# Side-chain swaps in a minibinder against a bacterial ATP-binding protein

Target, a bacterial ATP-binding protein: MSDAEPQAPMSSLRLNVTLPCAARYLPLLTQLTARTVDYLGFHESLRDEVVQAIDASVHGVFEADDGSSYRDVEIELTTTDTDMLVRIRYLGAPASGAGLTTIEQLLSQPQGPNGDDAPMARLQRTMKAVVVGREFGDDSVDYCELTKALPADPDADL

Starting binder: MEEKFIELVLKVVDIPFDEDILKSIRIKPLEGGKKMKVYITFEDGVHVSIEVDEPYPEAYELLKERLEESVDAENFELEEEEEE

Predicted structure:
Amino acid sequence: MSDAEPQAPMSSLRLNVTLPCAARYLPLLTQLTARTVDYLGFHESLRDEVVQAIDASVHGVFEADDGSSYRDVEIELTTTDTDMLVRIRYLGAPASGAGLTTIEQLLSQPQGPNGDDAPMARLQRTMKAVVVGREFGDDSVDYCELTKALPADPDADL
Amino acid sequence: MEEKFIELVLKVVDIPFDEDILKSIRIKPLEGGKKMKVYITFEDGVHVSIEVDEPYPEAYELLKERLEESVDAENFELEEEEEE
């Protein structure tokens, strides 16, 4: 255990959201995400891409044919000096049991009329890093971790 | 200043959601006021929390005033600071 707290930057943020896996809550998540990304200073077009990417990471879980393969999602959005980190945990599988394979499959399957809108492909185009895996614990928990660089100060020009 | 964080919290509380009902909002100062955490609960199963590093006295009082104007008193709670 570290006995020293790291000094947090002035703009540190931690957002935690718990939502049942029901389609009616997707607009709430979209608006929460949009307001948070605006707070972090993303320009409009990039903001929309980030919001859509985060939505893509959960959309299939809320619309799966079983409708209840997961009970809830937990989303944690944090910042460092340079990055936004989004950790998504997919909780509960009361009836059919959803494992790592199911989340990886949902994120890898093409969706929509174009066939090139697979969630994983969108995540990989938008995010600096995408990690999908499974946590061990009392219950196994599937997860997706997303990393995106925070916007540079306009004076800093990239 | 603190206005960006306060604006974020107010926009989250005021999200237009057809059948979403705000159940409670709590403000919790942390680490002697160096941080502040806001907990927002909507209908069953929806929980949001927002934590930020801010100068505690001004941010806390401003947010408190704005929430008292926006939220019914029965849904608004203030918590004592946790010792850290």

All structures and binding effects here are computed rather than measured.

## Design 1

Problem: Is p.Phe5Leu + p.Val46Phe + p.Ile50Asn a favourable change to the starting binder?

Solution: No, it is predicted to be highly unfavourable, and the starting binder remains the parent. In the parent, Val46 rests against target Leu19 and Tyr25, Ile50 meets target Leu15, and Phe5 grazes target Tyr39. The variant cannot be placed reliably on the target. Crowding at 46 or a polar group at 50 could be responsible.

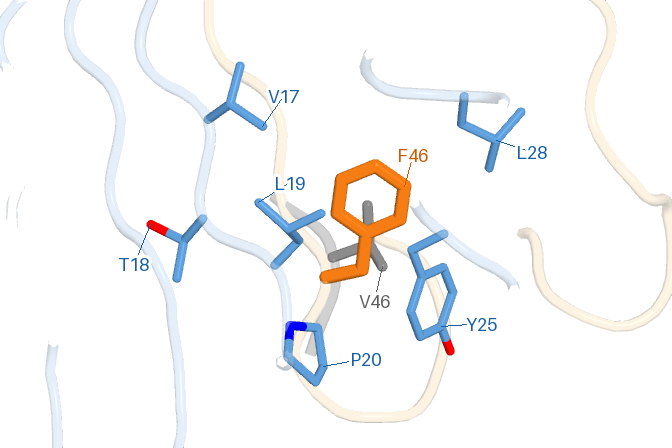
Close-up of p.Val46Phe with target Leu19, Pro20 and Tyr25, showing the old side chain in gray, the new one in orange and target residues in blue. Here and below, any dashes link polar atoms that lie close in one sampled model; the description keeps to bonds found in a majority of the models.

## Design 2

Problem: What consequence does p.Leu8Tyr have for binding?

Solution: Predicted binding becomes stronger, and this design becomes the parent. Leu8, in the binder's first helix, lies against Arg35 and Tyr39 of a target helix. Tyrosine keeps both contacts and also reaches target Thr36, forming a hydrogen bond. A larger ring with a polar tip seems to suit this partly polar patch. Binder Phe42 also gains contact with target Leu28.

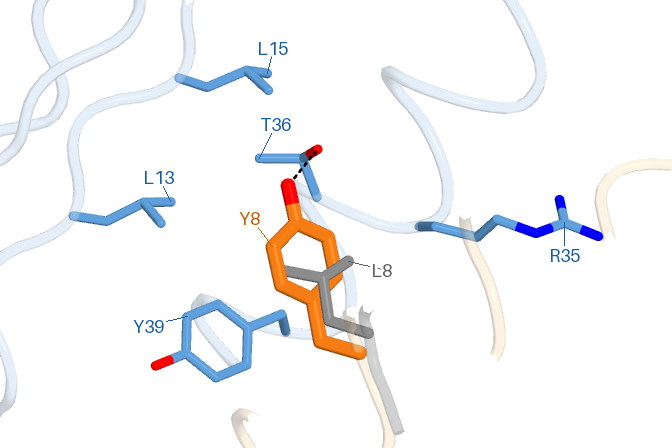
Close-up of p.Leu8Tyr with target Arg35, Thr36 and Tyr39.

## Design 3

Problem: Does p.Val46Leu + p.His47Ser + p.Ile50Tyr weaken or strengthen binding?

Solution: It greatly weakens predicted binding, so the parent stays. All three swaps lie in the binder's third strand, which pairs with a target strand. Leu46 keeps target Leu19 but trades Tyr25 for Leu28, which binder Phe42 no longer touches. Ser47 preserves the backbone hydrogen bond to target Thr18, and Tyr50 presses on target Leu15, which Ile50 only brushes. Rearranged hydrophobic packing may outweigh that gain.

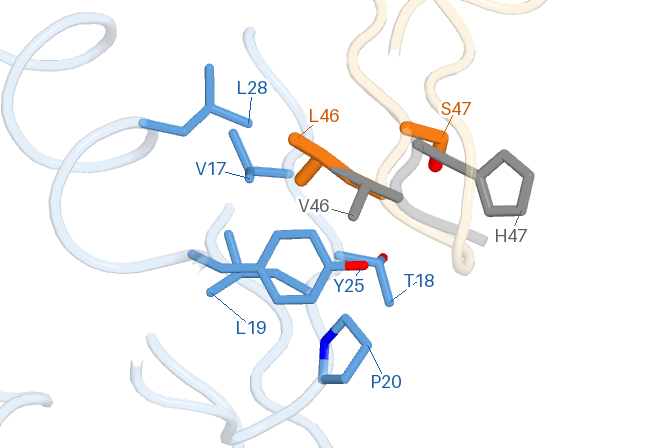
Close-up of p.Val46Leu + p.His47Ser with target Thr18, Leu19, Tyr25 and Leu28.

## Design 4

Problem: For p.Met1Ser, what is the direction of any change in binding?

Solution: The prediction shows no clear directional change, and the swap is not kept. Binder Met1 touches target Pro9, whereas serine only skims target Ala4. Binder Val46 picks up target Pro20. The methionine's contact at the chain end probably contributes little.

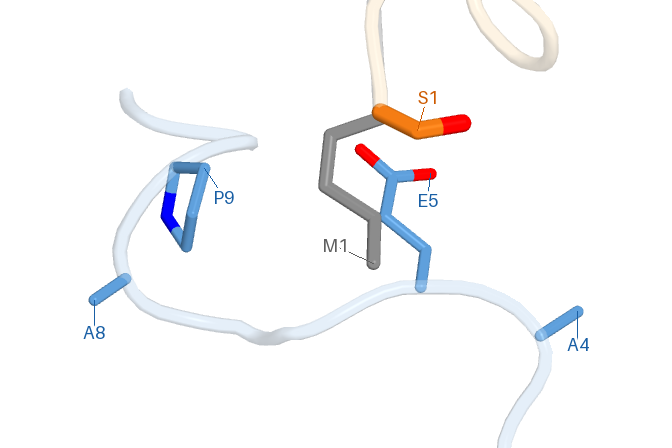
Close-up of p.Met1Ser with target Ala4 and Pro9.

## Design 5

Problem: Does p.Met1Ser + p.Asp44Glu + p.His47Arg affect how the binder binds?

Solution: It seems to: predicted binding improves, making this the new parent. Arg47 retains histidine's backbone hydrogen bond to target Thr18 and adds packing against that residue, plausibly through its long side chain. Ser1 gives up target Pro9, and loop position 44 has no lasting target contact either way. Since p.Met1Ser alone is neutral, the other two swaps are the likelier contributors, but their effects cannot be separated.

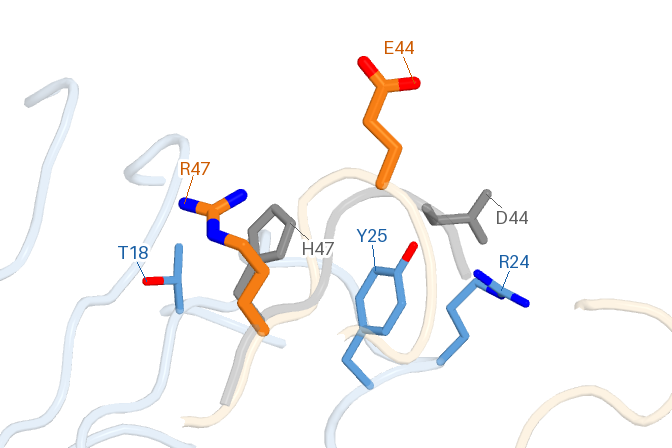
Close-up of p.His47Arg + p.Asp44Glu with target Thr18, Arg24 and Tyr25.

## Design 6

Problem: Is p.Lys4Glu + p.Tyr8Trp + p.Val46Asn a favourable change?

Solution: No, it is predicted to be very unfavourable, and the parent stands. Binder Lys4 lies against target Tyr39 and hydrogen-bonds to its backbone; glutamate loses the bond and most of the contact. Trp8 keeps tyrosine's partners and adds target Leu13. Asn46 hydrogen-bonds to target Tyr25 but puts a polar amide against target Leu19 and Pro20. The cost may lie at 4 or 46, so tryptophan cannot be judged separately.

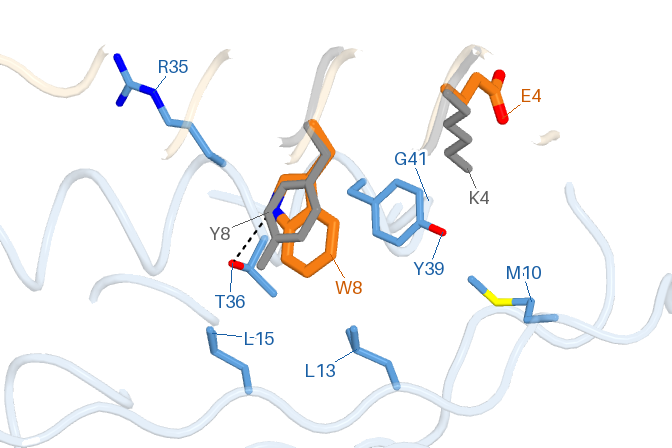
Close-up of p.Tyr8Trp + p.Lys4Glu with target Leu13, Arg35, Thr36 and Tyr39.

## Design 7

Problem: What does p.Tyr8Asp + p.Pro16Ala + p.Arg47Glu do to binding?

Solution: Predicted binding becomes much weaker, and the swaps are dropped. In the parent, Tyr8 spans target Arg35, Thr36 and Tyr39, Pro16 lightly touches target Gln31, and Arg47 pairs with target Thr18. No dependable arrangement emerges for the variant's complex. Replacing a broad ring with a short, charged aspartate is one plausible cause.

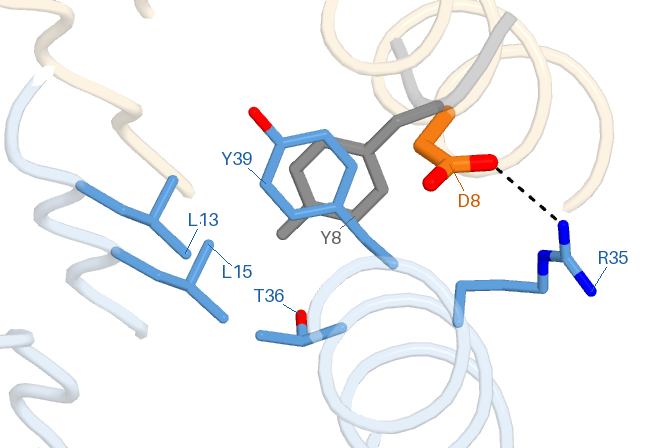
Close-up of p.Tyr8Asp with target Arg35, Thr36 and Tyr39.

## Design 8

Problem: Does p.Ile15Thr + p.Val48Gly + p.Ser49Gln strengthen or weaken binding?

Solution: It sharply weakens modelled binding, so the parent is retained. Ile15, in a binder loop, nestles among target Leu28, Gln31, Leu32 and Arg35; the smaller, more polar threonine loses Arg35. Glycine removes binder Val48's contact with target Leu32 and tends to destabilize strands. Gln49 keeps the backbone hydrogen bond to target Asn16. Thinner hydrophobic cover around target Leu32 probably hurts.

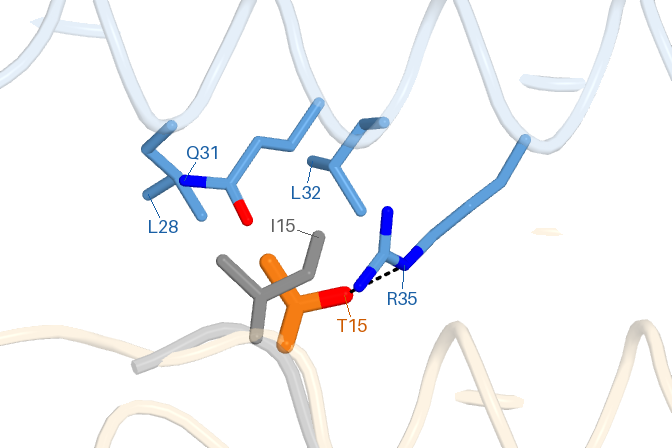
Close-up of p.Ile15Thr with target Leu28, Gln31, Leu32 and Arg35.

## Design 9

Problem: In which direction, if any, does p.Glu19Asn + p.Lys34Arg + p.Glu54Val move binding?

Solution: Upward: predicted binding improves, and this design takes over as parent. Binder positions 19, in a loop, and 34, in the second strand, make no persistent target contact before or after. Val54, also in a loop, loses glutamate's hydrogen bond to target Ser11. The contacts do not explain the gain.

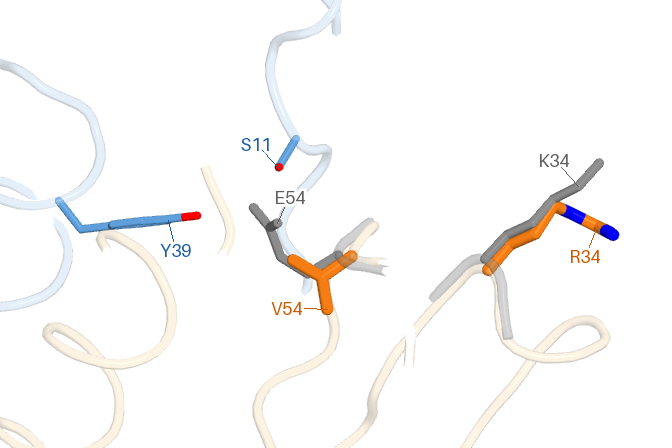
Close-up of p.Glu54Val + p.Lys34Arg with target Ser11 and Tyr39.

## Design 10

Problem: Tell me whether p.Pro16Leu + p.Val46Ala + p.Ser49Thr affects binding.

Solution: It seems to: predicted binding weakens greatly, and the parent is unchanged. Binder Val46 touches target Leu19, Pro20 and Tyr25, but alanine reaches only Tyr25. Position 16 moves from target Gln31 to Leu28, while its binder neighbours Ile15 and Phe17 lose target Leu28 and Tyr25, respectively. Binder Lys11 loses its hydrogen bond to target Arg35, though Thr49 still pairs with target Asn16. An underfilled site at 46 and a disturbed loop may both contribute.

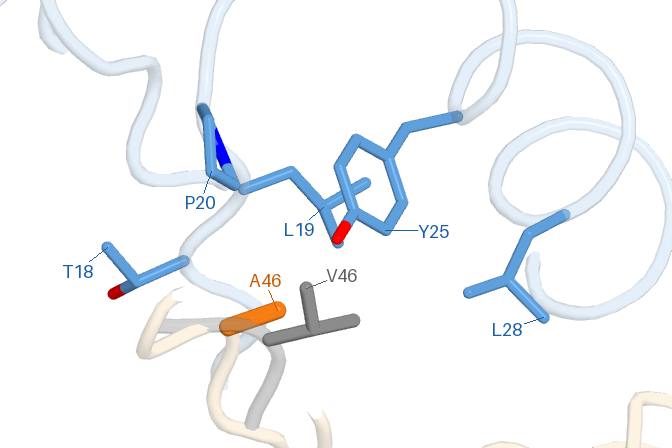
Close-up of p.Val46Ala with target Leu19, Pro20 and Tyr25.

## Design 11

Problem: Could you say whether p.Ser49Arg + p.Glu51Leu + p.Val52Ile is favourable?

Solution: No, the prediction is unfavourable, and these third-strand swaps are set aside. Binder positions 49 and 51 keep their backbone hydrogen bonds to target Asn16 and Arg14. Arg49 adds packing against Asn16, Leu51 loses glutamate's packing against Arg14, and position 52 shifts from target Ser11 to Leu13 and Tyr39. Removing a negative charge and adding a positive one near the target's arginine may be costly.

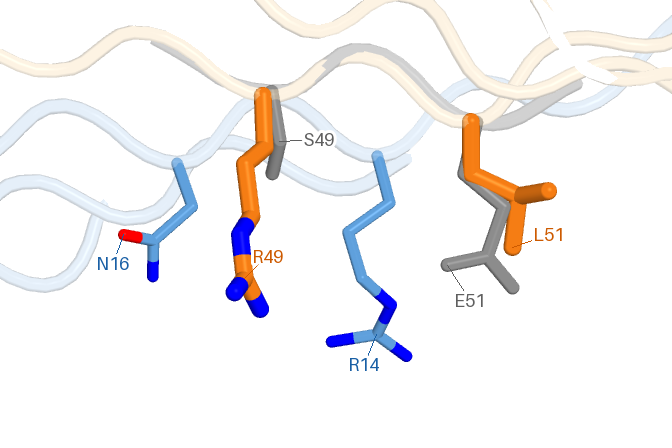
Close-up of p.Ser49Arg + p.Glu51Leu with target Arg14 and Asn16.

## Design 12

Problem: What consequence does p.Phe42Leu have for binding?

Solution: Predicted binding becomes weaker, so the parent keeps Phe42. Either residue reaches target Leu28 from the binder's second strand, but with leucine, binder Phe5 loses target Tyr39. The larger ring may fill the space better or brace the binder's fold.

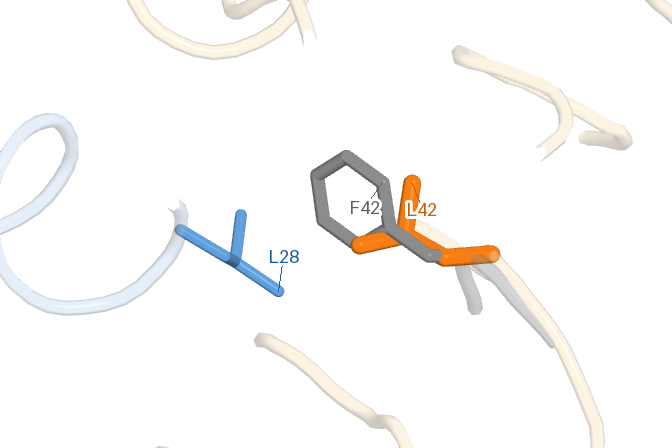
Close-up of p.Phe42Leu with target Leu28.

## Design 13

Problem: Does p.Asp18Trp + p.Glu51Phe + p.Asp53His weaken or strengthen binding?

Solution: It weakens predicted binding by a wide margin, and the parent holds. Trp18 loses aspartate's faint contact with target Arg24, and His53 loses a backbone hydrogen bond to target Ser11, while Phe51 keeps glutamate's contacts with target Arg14. The binder shifts position: Glu2 forms a salt bridge with target Arg24, but Lys4 and Phe5 leave target Tyr39, and Tyr8 leaves target Arg35. The new contacts apparently fail to compensate.

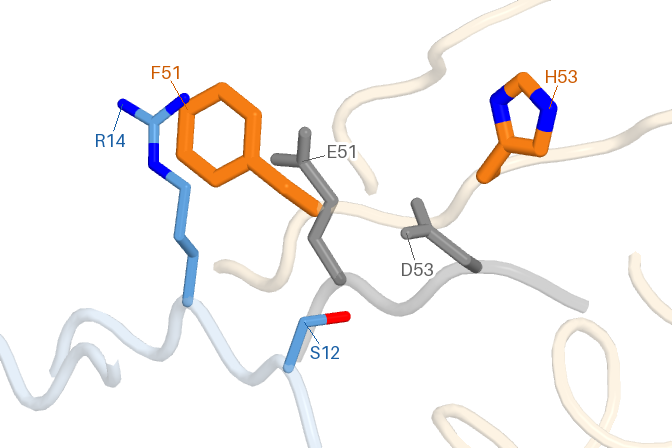
Close-up of p.Glu51Phe + p.Asp53His with target Ser12 and Arg14.

## Design 14

Problem: For p.Tyr8Leu + p.Leu30Ile + p.Val54Glu, which way does binding move, if at all?

Solution: Downward: predicted binding deteriorates, and the parent remains. Leu8 keeps target Arg35 and Tyr39 but loses the contact and hydrogen bond with Thr36, and binder Phe5 slips off Tyr39. Binder position 30 stays clear of the target, and Glu54 merely brushes target Ser11. The loss fits design 2, although the other swaps may share in it.

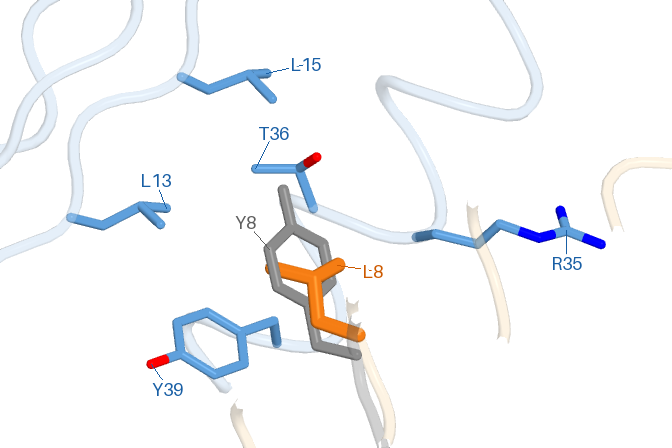
Close-up of p.Tyr8Leu with target Arg35, Thr36 and Tyr39.

## Design 15

Problem: Does p.Phe5Ile + p.Val46Glu + p.Glu51Leu affect binding?

Solution: It appears to: predicted binding weakens severely, and the swaps are discarded. Ile5 still meets target Tyr39, and Leu51 retains its contacts with target Arg14. Glu46 loses target Tyr25 and sets a charge against the nonpolar target Leu19 and Pro20, a likely penalty.

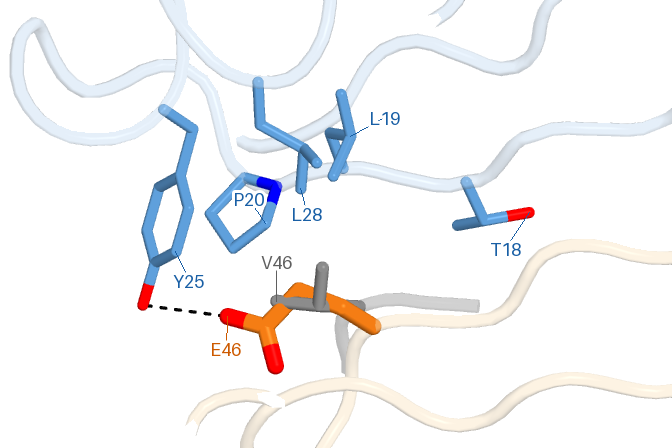
Close-up of p.Val46Glu with target Leu19, Pro20 and Tyr25.

## What this target wants

The best binder is design 9, predicted to bind far better than the start, with a confidently modelled interface. It carries p.Met1Ser + p.Leu8Tyr + p.Glu19Asn + p.Lys34Arg + p.Asp44Glu + p.His47Arg + p.Glu54Val.

Final sequence: SEEKFIEYVLKVVDIPFDNDILKSIRIKPLEGGRKMKVYITFEEGVRVSIEVDVPYPEAYELLKERLEESVDAENFELEEEEEE

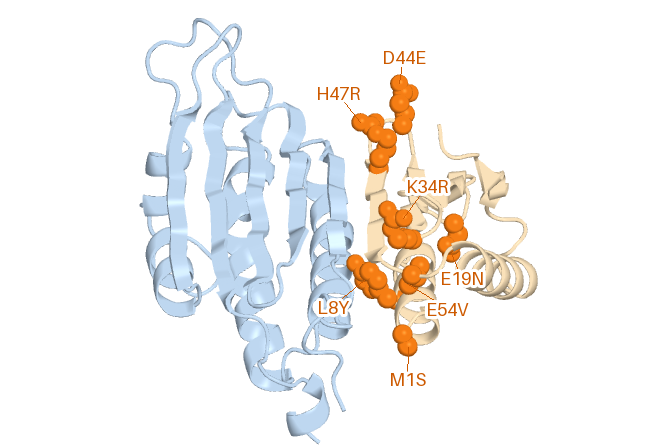
The whole final complex, with the target in pale blue, the binder in pale orange and side chains that differ from the start as orange spheres.

Along the target's helical face, the predictions favor tyrosine at binder position 8, reaching target Arg35, Thr36 and Tyr39, and phenylalanine at 42 against target Leu28. Single swaps support both choices over leucine. Binder Lys4 and Phe5 flank target Tyr39, while the hydrophobic Val12, Ile15, Phe17 and Val48 together cover target Leu28 and Leu32. Binder Lys11 hydrogen-bonds to target Arg35, and Glu43 forms a salt bridge with target Arg24.

Along the target's strand, the predictions favor backbone pairing of binder Arg47, Ser49 and Glu51 with target Thr18, Asn16 and Arg14. These bonds tolerate several side chains, but preserving them is not enough. Binder position 46 appears to need a compact, nonpolar valine against target Leu19, Pro20 and Tyr25: every larger, smaller, polar or charged replacement comes in a design predicted to be far worse, though always alongside other swaps.

The predictions also favor keeping Glu51 beside target Arg14, and avoiding combinations that shrink the hydrophobic side chains, put charges among them or pull the binder's first helix away from target Tyr39.